Minibinder variants against a Vibrionaceae rhodanese domain-containing protein

The target was a rhodanese domain-containing protein from Vibrionaceae, and the sequence used may represent one domain of it.

Target sequence: MNSQIKGMQKCVKSAILLCFCAFSVMAETNKVSEPEPDNYRTENYRASVPYSLIGATVIETPQALKQFMTLHDPLLIDVYPAPNKPDNLLKTTLWIEPRRETLPNALWLANVGHGIMPDSLINLLKQNLPSDQAVVIFCEPNCWHSWNAAKRALELGAQDVVWYRAGVTGWKEAGFALETHTPIRP

The site consisted mostly of loops, chiefly a proline-rich stretch offering both nonpolar side chains and exposed backbone. The binder was a helical minibinder of 68 residues.

Starting binder sequence: MMEAFKAALEEIRSKGAKDFEKALQKLLERLQQALDDGNEDEYDEVADQLRELIAQFILQQEFAKEDQ

This is the structural model for those sequences.
């Protein structure tokens, strides 16, 4: 009876260790298996994002972003997507733009983070890229829209691009102030 | 019909959608006035506007839930 109990404890400990190893491998695989792709993401925008973007400075935490903002006074661009006005609304129906709480003084350039975009959205991003300060591009944790927009900013010639990965949710969880905005559109 | 619009107002309130809440309240006041006046054309027009406003709210809620 005691030897069977010790054998069961070893099996339970081994099973727990295997479960932890499997869980750790899944978490590490999601973190490691999301390599930086060669081109823009065009679907599943809330999937795990890379840890890097070639040519950009990457900021992981809201505290690091706050320090960066104090030192460099960058332009802040939130690229979280927004729905467009439907074509089929009655002419008498008022369209109410969505509202979003985001970082103070951020420009909410909605929909500039899609992998495939019309020229009007590409030009909206281009027109808002600074020539003489850093630009911080963000949306949410695991939000490919911000990776895409930062990559496109680099391709459009922006010289000092920062990709902030923790997004608005990270900023809010750190207890930092938010500001309400509506989308900027073409 | 009036009760369905009032239920939509409570849903909008619970989500904190203040712009939608304000717009819906104004339309509900117009709907009630049209009912009191017996103005069927105004009633139908306002009901259509209420349905469209609620559809917008639903669109925006579903957009926020969808993986993009």
């Amino acid at each position: 009876m005691n030897s069977q109990i010790k054998g069961m404890q070893k099996c339970v400990k081994s099973a727990i260790l295997l479960c932890f190893c499997a869980f750790s491998v899944m978490a590490e695989t999601n973190k490691v298996s999301e390599p930086e792709p060669d081109n823009y993401r065009t679907e599943n925008y809330r999937a795990s994002v890379p840890y890097s973007l070639i040519g950009a400075t990457v900021i992981e935490t809201p505290q690091a972003l706050k320090q960066f903002m104090t030192l460099h006074d960058p332009l802040l661009i939130d690229v979280y997507p927004a729905p467009n006005k439907p074509d089929n609304l009655l002419k008498t129906t008022l369209w109410i733009e969505p509202r979003r709480e985001t970082l103070p003084n951020a420009l909410w350039l909605a929909n500039v983070g899609h992998g495939i975009m019309p020229d009007s959205l590409i030009n909206l991003l281009k027109q808002n890229l600074p020539s003489d300060q850093a630009v911080v591009i963000f949306c949410e944790p695991n939000c490919w829209h911000s990776w895409n927009a930062a990559k496109r900013a680099l391709e459009l010639g922006a010289q000092d691009v920062v990709w902030y990965r923790a997004g608005v949710t990270g900023w809010k969880e750190a207890g930092f102030a938010l500001e309400t905005h509506t989308p900027i559109r073409p | 019909m009036m009760e369905a619009f009032k239920a939509a107002l409570e849903e909008i309130r619970s989500k904190g959608a203040k712009d939608f809440e304000k717009a819906l309240q104004k339309l509900l006041e117009r709907l009630q006035q049209a009912l009191d006046d017996g103005n069927e054309d105004e009633y139908d027009e306002v009901a259509d506007q209420l349905r469209e406003l609620i559809a917008q709210f639903i669109l925006q809620q579903e957009f926020a839930k969808e993986d993009q």

At the start, the binder's third helix lay along the target loop from Pro81 to Pro98, while its second helix met target Ile96 and Arg99. All structures and binding effects were computed rather than measured. Each variant was made from and compared with the working design, meaning the best design up to that point.

1. For the Gln49Glu variant, the predicted strength of binding stayed about the same. Binder Gln49, on the third helix, only grazed target Thr92 and Thr93, and glutamate did likewise. A negative charge seemed to matter little at so marginal a contact, and the substitution was not kept.

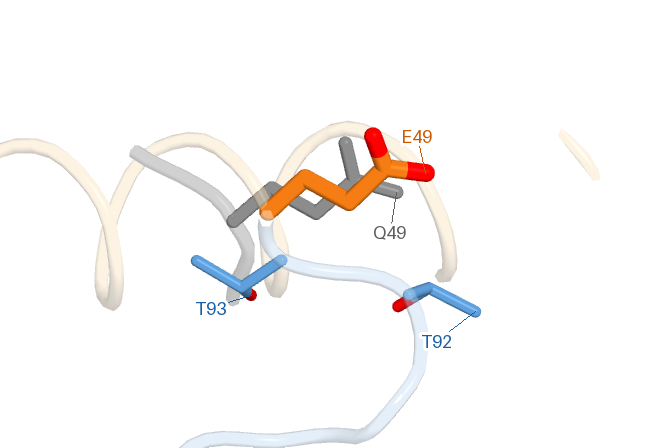
Gln49Glu beside target Thr92 and Thr93, with the old side chain in gray, the new one in orange and target residues in blue. Here and below, any dashes link polar atoms that lie close in one sampled model; a bond that most other predictions lack is treated as absent in the text.

2. Gln60Tyr left the binder about as potent at binding as the working design in the predictions. Binder Gln60, on the third helix, hydrogen-bonded to the backbone of target Ile96 and rested against Pro98. Tyrosine preserved both interactions and also reached target Pro83, Trp95 and Glu97. The wider contact brought no evident benefit, so glutamine stayed.

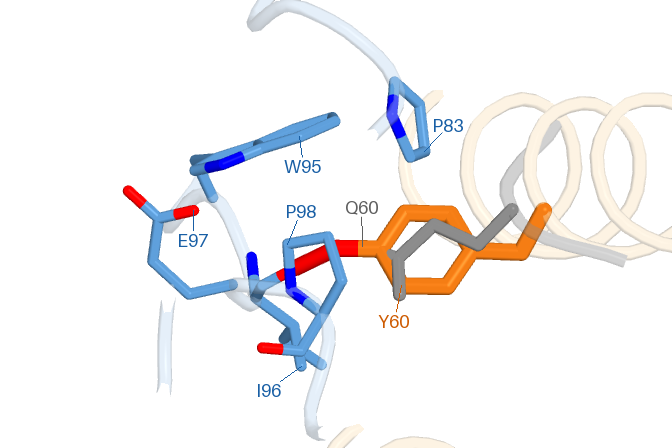
Gln60Tyr with target Pro83, Trp95, Ile96, Glu97 and Pro98.

3. The Phe20Glu + Gln60Met variant was predicted to bind less tightly than the working design. Binder Phe20, on the second helix, had covered the side chain of target Ile96 while binder Gln60 bonded to its backbone. The variant could not be placed reliably on the target. Glutamate is a poor partner for a nonpolar side chain, and methionine lacks glutamine's hydrogen-bonding amide, so either could have contributed. Neither was kept.

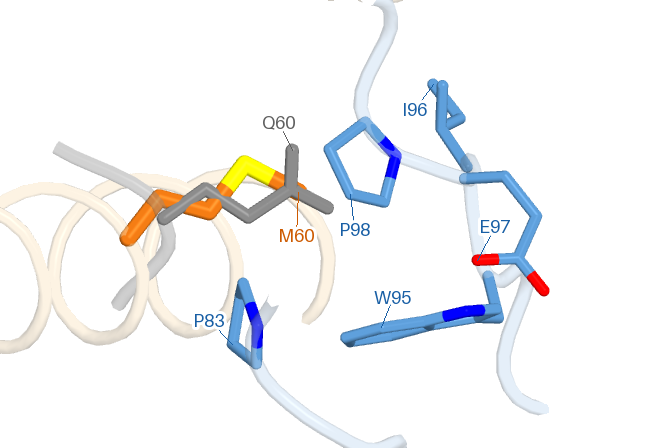
Gln60Met with target Pro83 and Trp95 through Pro98.

4. Gln56Tyr + Leu59Val made predicted binding weaker. On the binder's third helix, Gln56 had hydrogen-bonded to the backbone of target Leu94 and Ile96 and leaned on Trp95, while binder Leu59 lay against target Pro86 and Trp95. No dependable pose emerged for the variant. The bulky ring may have disrupted the backbone bonds, or the shorter valine may have loosened the packing, but the effects could not be separated. Both substitutions were dropped.

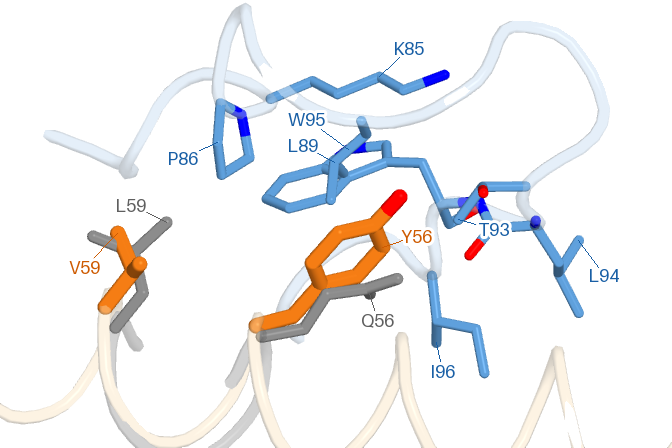
Gln56Tyr + Leu59Val with target residues including Pro86, Leu94, Trp95 and Ile96.

5. For the Phe63Ala variant, the computed strength of binding fell. Binder Phe63, late in the third helix, had spread its ring over target Pro81, Ala82 and Pro83. The variant's placement was uncertain, but a methyl group presumably could not cover that surface. Phenylalanine was retained.

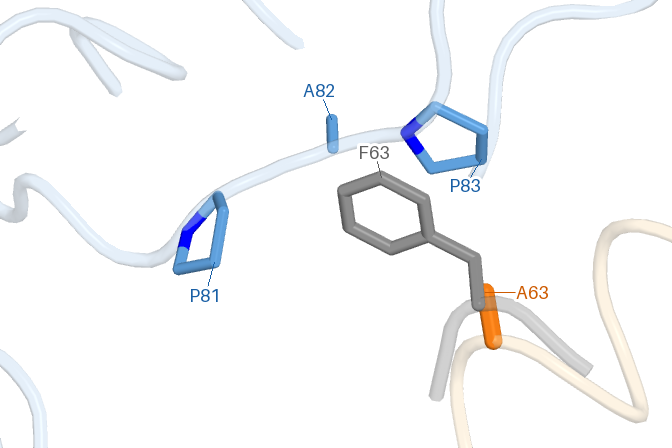
Phe63Ala with target Pro81, Ala82 and Pro83.

6. Asp67His rendered the binder far more potent at binding in the predictions. Near the binder's C-terminus, Asp67 had only brushed target Arg46. His67 rested against target Pro81 and used its own backbone to hydrogen-bond with target Arg46 and Tyr80. The ring may have settled on the proline and so positioned the end of the helix for those bonds. This variant became the working design.

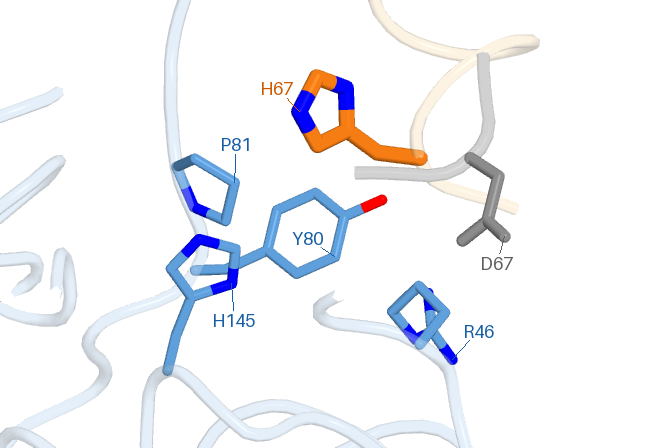
Asp67His with target Arg46, Tyr80, Pro81 and His145, the old binder overlaid on the new pose.

7. Taken alone, the Phe20Ile variant was expected to bind less tightly than the working design. Isoleucine still touched target Ile96, and binder Gln49 gained contact with target Thr92, so the contacts did not explain the decline. A broad aromatic face may simply have covered Ile96 better than a smaller, branched side chain. Binder Phe20 stayed.

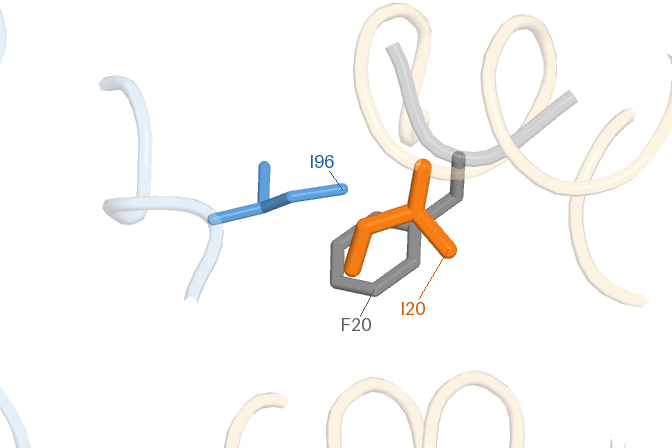
Phe20Ile beside target Ile96.

8. Phe63Arg made modelled binding far weaker. No trustworthy pose was obtained to show what became of the contacts with target Pro81, Ala82 and Pro83. A flexible, charged side chain was probably a poor replacement for a ring on this largely nonpolar patch. The substitution was set aside.

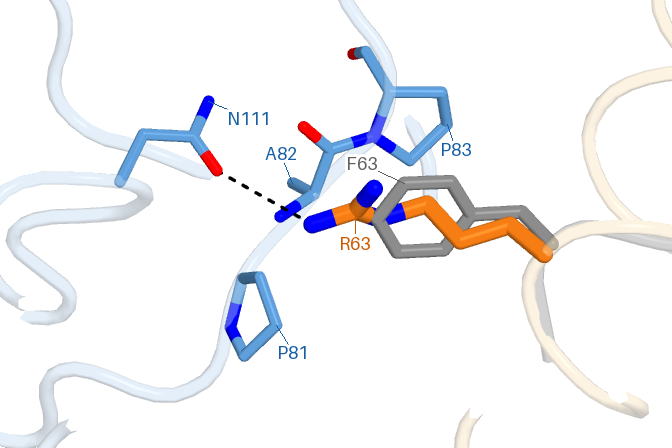
Phe63Arg with target Pro81, Ala82, Pro83 and Asn111.

9. For the Phe63Leu variant, the predicted strength of binding dropped sharply. Again the binder's position was unresolved. Leucine is nonpolar, so hydrophobicity alone appeared insufficient at target Pro81 through Pro83. Aromatic rings stack favorably against prolines, which may be what leucine lacked. The working design was unchanged.

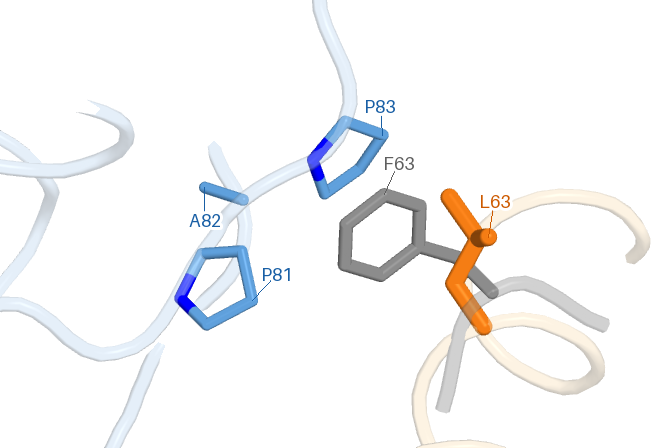
Phe63Leu with target Pro81, Ala82 and Pro83.

10. Phe63Tyr was predicted to render the binder less potent at binding than the working design. Tyrosine preserved the contacts with target Pro81, Ala82 and Pro83 and added a hydrogen bond to the Ala82 backbone, while binder Gln49 formed one with target Thr92. These gains did not account for the result, though stripping water from the hydroxyl may have carried a cost. The loss was smaller than with arginine or leucine, consistent with a preference for a ring. Phenylalanine remained.

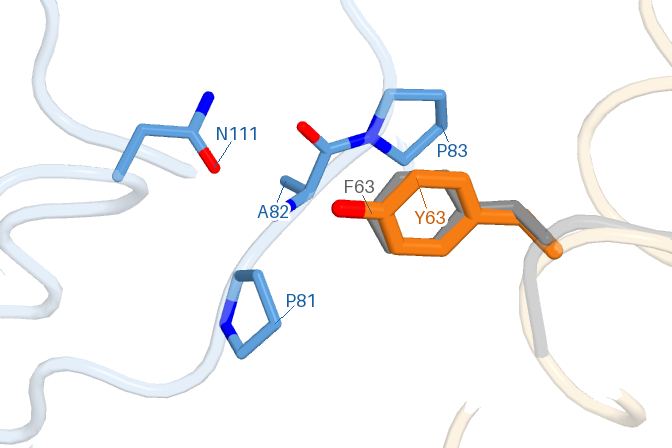
Phe63Tyr with target Pro81, Ala82, Pro83 and Asn111.

11. On its own, the Asp48Phe variant was computed to bind about as tightly as the working design. Binder Asp48, on the third helix, scarcely reached target Leu90, whereas phenylalanine lay against it. Binder Gln60 also gained contact with target Pro83 and Trp95, but binder Glu52 lost its packing against target Leu90. The changes may have offset each other, and the substitution was not carried forward.

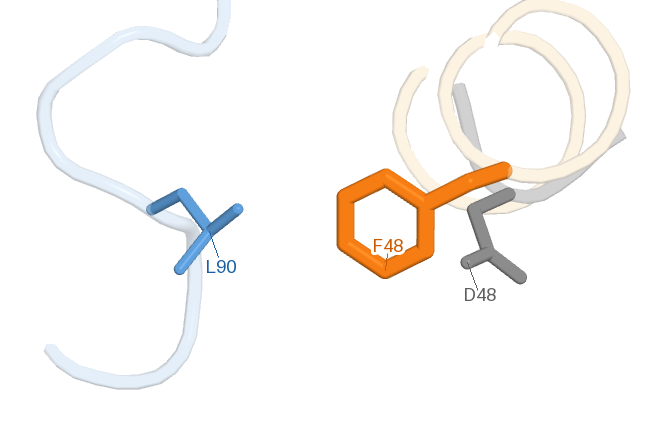
Asp48Phe beside target Leu90.

12. Gln60Ile made predicted binding much weaker. Isoleucine kept contact with target Pro98, and both it and binder Leu59 reached target Pro83, but the hydrogen bond to the target's Ile96 backbone disappeared. Tyrosine had preserved that bond and been tolerated, which suggested that the bond mattered more here than added nonpolar contact. Glutamine was kept.

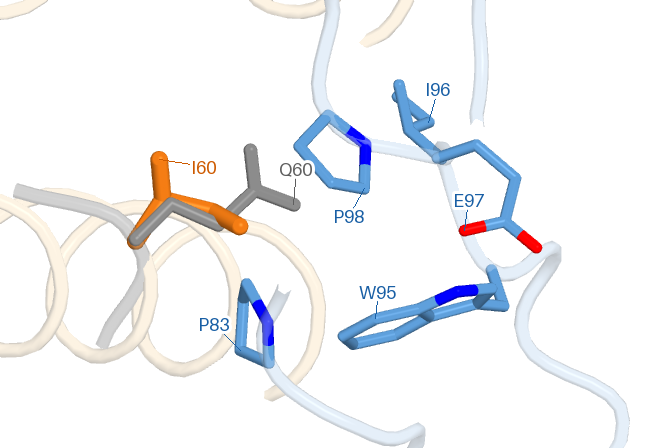
Gln60Ile with target Pro83 and Trp95 through Pro98.

13. For the Phe20Arg variant, the modelled strength of binding shrank greatly. Arginine still met target Ile96 and added hydrogen bonds to the backbone of Ile96 and Glu97, while binder Gln60 picked up target Pro83 and Trp95. The contacts alone gave no reason for the loss. Partly burying a charge in place of a nonpolar ring may have cost more than the bonds returned. The substitution was discarded.

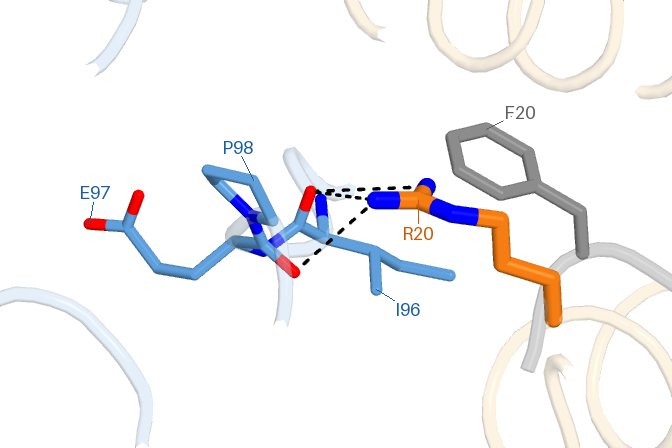
Phe20Arg with target Ile96, Glu97 and Pro98.

14. Glu52Asp rendered the binder more potent at binding, as computed. At this third-helix position, both acids lay against target Leu89, Leu90 and Thr93 and hydrogen-bonded to Thr93 and the Leu90 backbone. Nearby, binder Gln56 gained contact with target Leu89. The shorter aspartate may have made the same bonds with less flexibility to lose, or let the helix sit closer to the loop. It joined His67 in the working design.

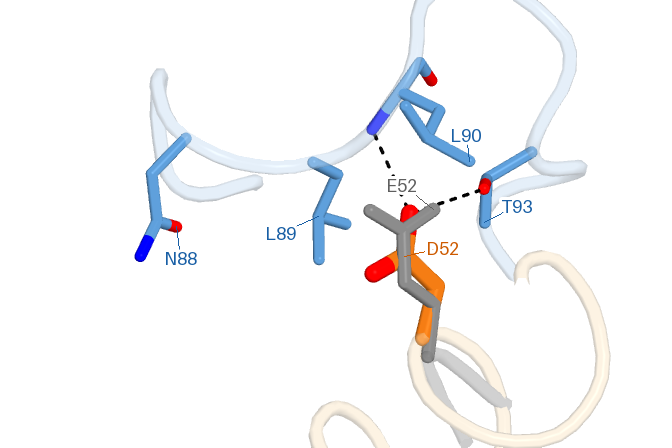
Glu52Asp with target Asn88, Leu89, Leu90 and Thr93.

15. Taken alone, the Gln56Phe variant was predicted to bind far less tightly than the working design. The ring touched target Pro86, Leu89, Thr93, Leu94 and Trp95 but could not reproduce glutamine's hydrogen bonds to the Leu94 and Ile96 backbone. Binder Asp52 also lost its packing against target Leu89 and Leu90 and its bond to the Leu90 backbone. New contacts from binder Leu59 to target Pro83, and from the backbone of binder Gln68 to target Arg46, did not compensate. As may have happened with tyrosine, a bulky ring seemed to upset a close polar fit. Glutamine stayed.

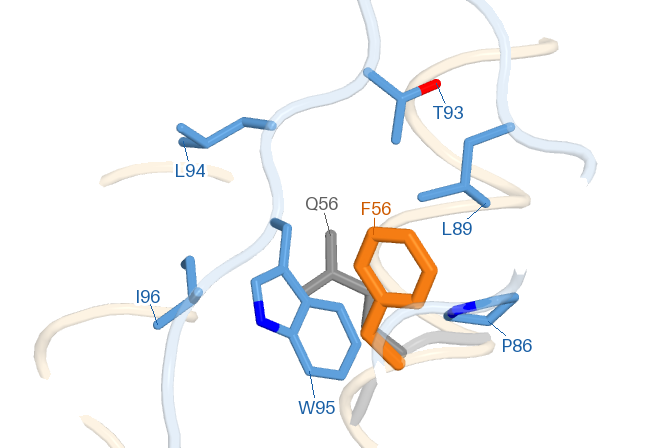
Gln56Phe with target Pro86, Leu89 and Thr93 through Ile96.

16. Asp52Met made computed binding weaker. Methionine maintained contact with target Leu89, Leu90 and Thr93 but gave up the hydrogen bonds to Thr93 and the Leu90 backbone. Both acids had made those bonds, so the position appeared to need a good acceptor despite the neighboring leucines. Aspartate was retained.

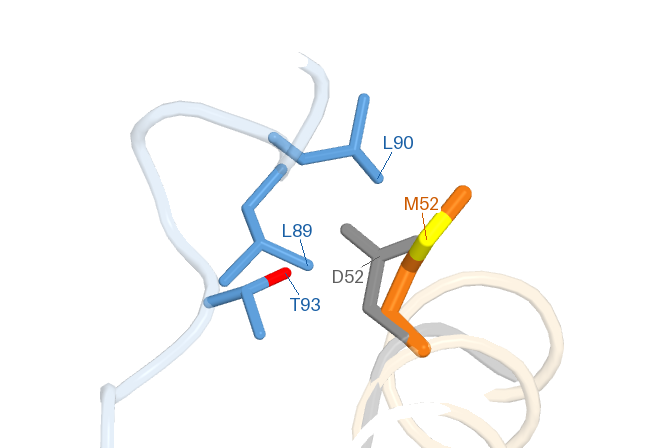
Asp52Met with target Leu89, Leu90 and Thr93.

17. For the Asp48Ala + Leu50Ile variant, the predicted strength of binding grew. Binder residue 48 only skimmed target Leu90 before and after, and binder residue 50 had no consistent target contact in either form. Farther along the helix, Leu59 gained contact with target Pro83, although that had also occurred in variants that fared poorly. The benefit was probably indirect, perhaps from alanine's preference for helices or from altered packing within the binder, and could not be assigned to either substitution. Both entered the working design.

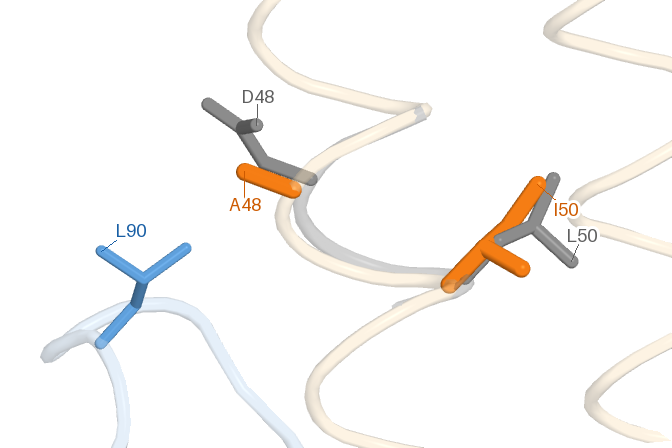
Asp48Ala + Leu50Ile with target Leu90.

18. Leu59Asp was expected to leave the binder less potent at binding than the working design. Leucine had nestled among target Pro83, Pro86 and Trp95, whereas aspartate made no lasting contact. Binder Gln49 gained contact with target Thr92 without making up the difference. A short, charged side chain was presumably ill suited to those nonpolar rings, and leucine was kept.

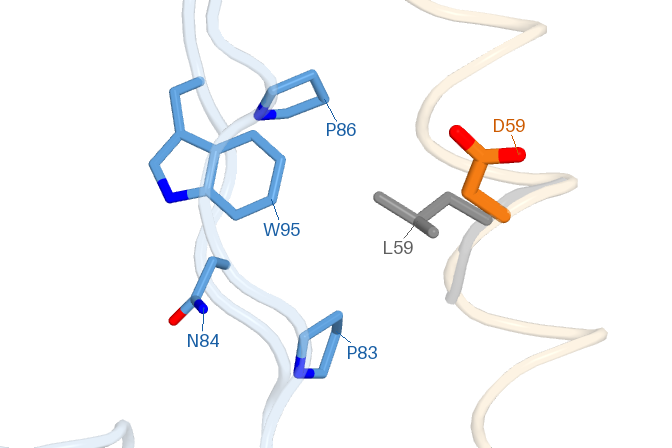
Leu59Asp with target Pro83, Asn84, Pro86 and Trp95.

The best design overall was variant 17, carrying Asp48Ala + Leu50Ile + Glu52Asp + Asp67His. It was predicted to bind far better than the starting design, and its interface was modelled with confidence.

Final binder sequence: MMEAFKAALEEIRSKGAKDFEKALQKLLERLQQALDDGNEDEYDEVAAQIRDLIAQFILQQEFAKEHQ

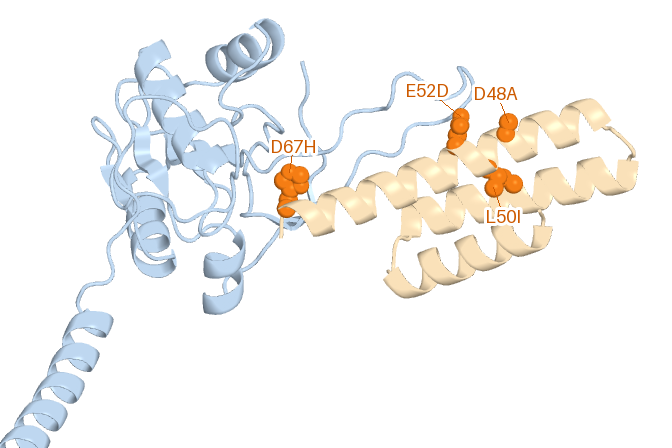
The whole final complex, with the target in pale blue, the binder in pale orange and side chains that differ from the start as orange spheres.

Overall, the predictions favored a binder that covered the target's nonpolar loop residues while hydrogen-bonding to the backbone between them. Packing was best served by binder Phe63 over target Pro81 through Pro83, binder Phe20 on target Ile96, and binder Leu59 among target Pro83, Pro86 and Trp95. Histidine was favored at binder position 67, with its ring on target Pro81 and its backbone bonded to target Arg46 and Tyr80.

For the polar contacts, the predictions favored a short acid at binder position 52, glutamine at 56, and a side chain at 60 able to bond to the target's Ile96 backbone, whether glutamine or tyrosine. Binder Asp19, Glu45 and Leu53 also met target Arg99, Thr92 and Ile96, respectively, but were never varied. The changes to avoid were charges at binder positions 20, 59 and 63, smaller side chains at 20 and 63, a hydroxyl on the ring at 63, and nonpolar replacements that gave up hydrogen bonds at 52, 56 or 60.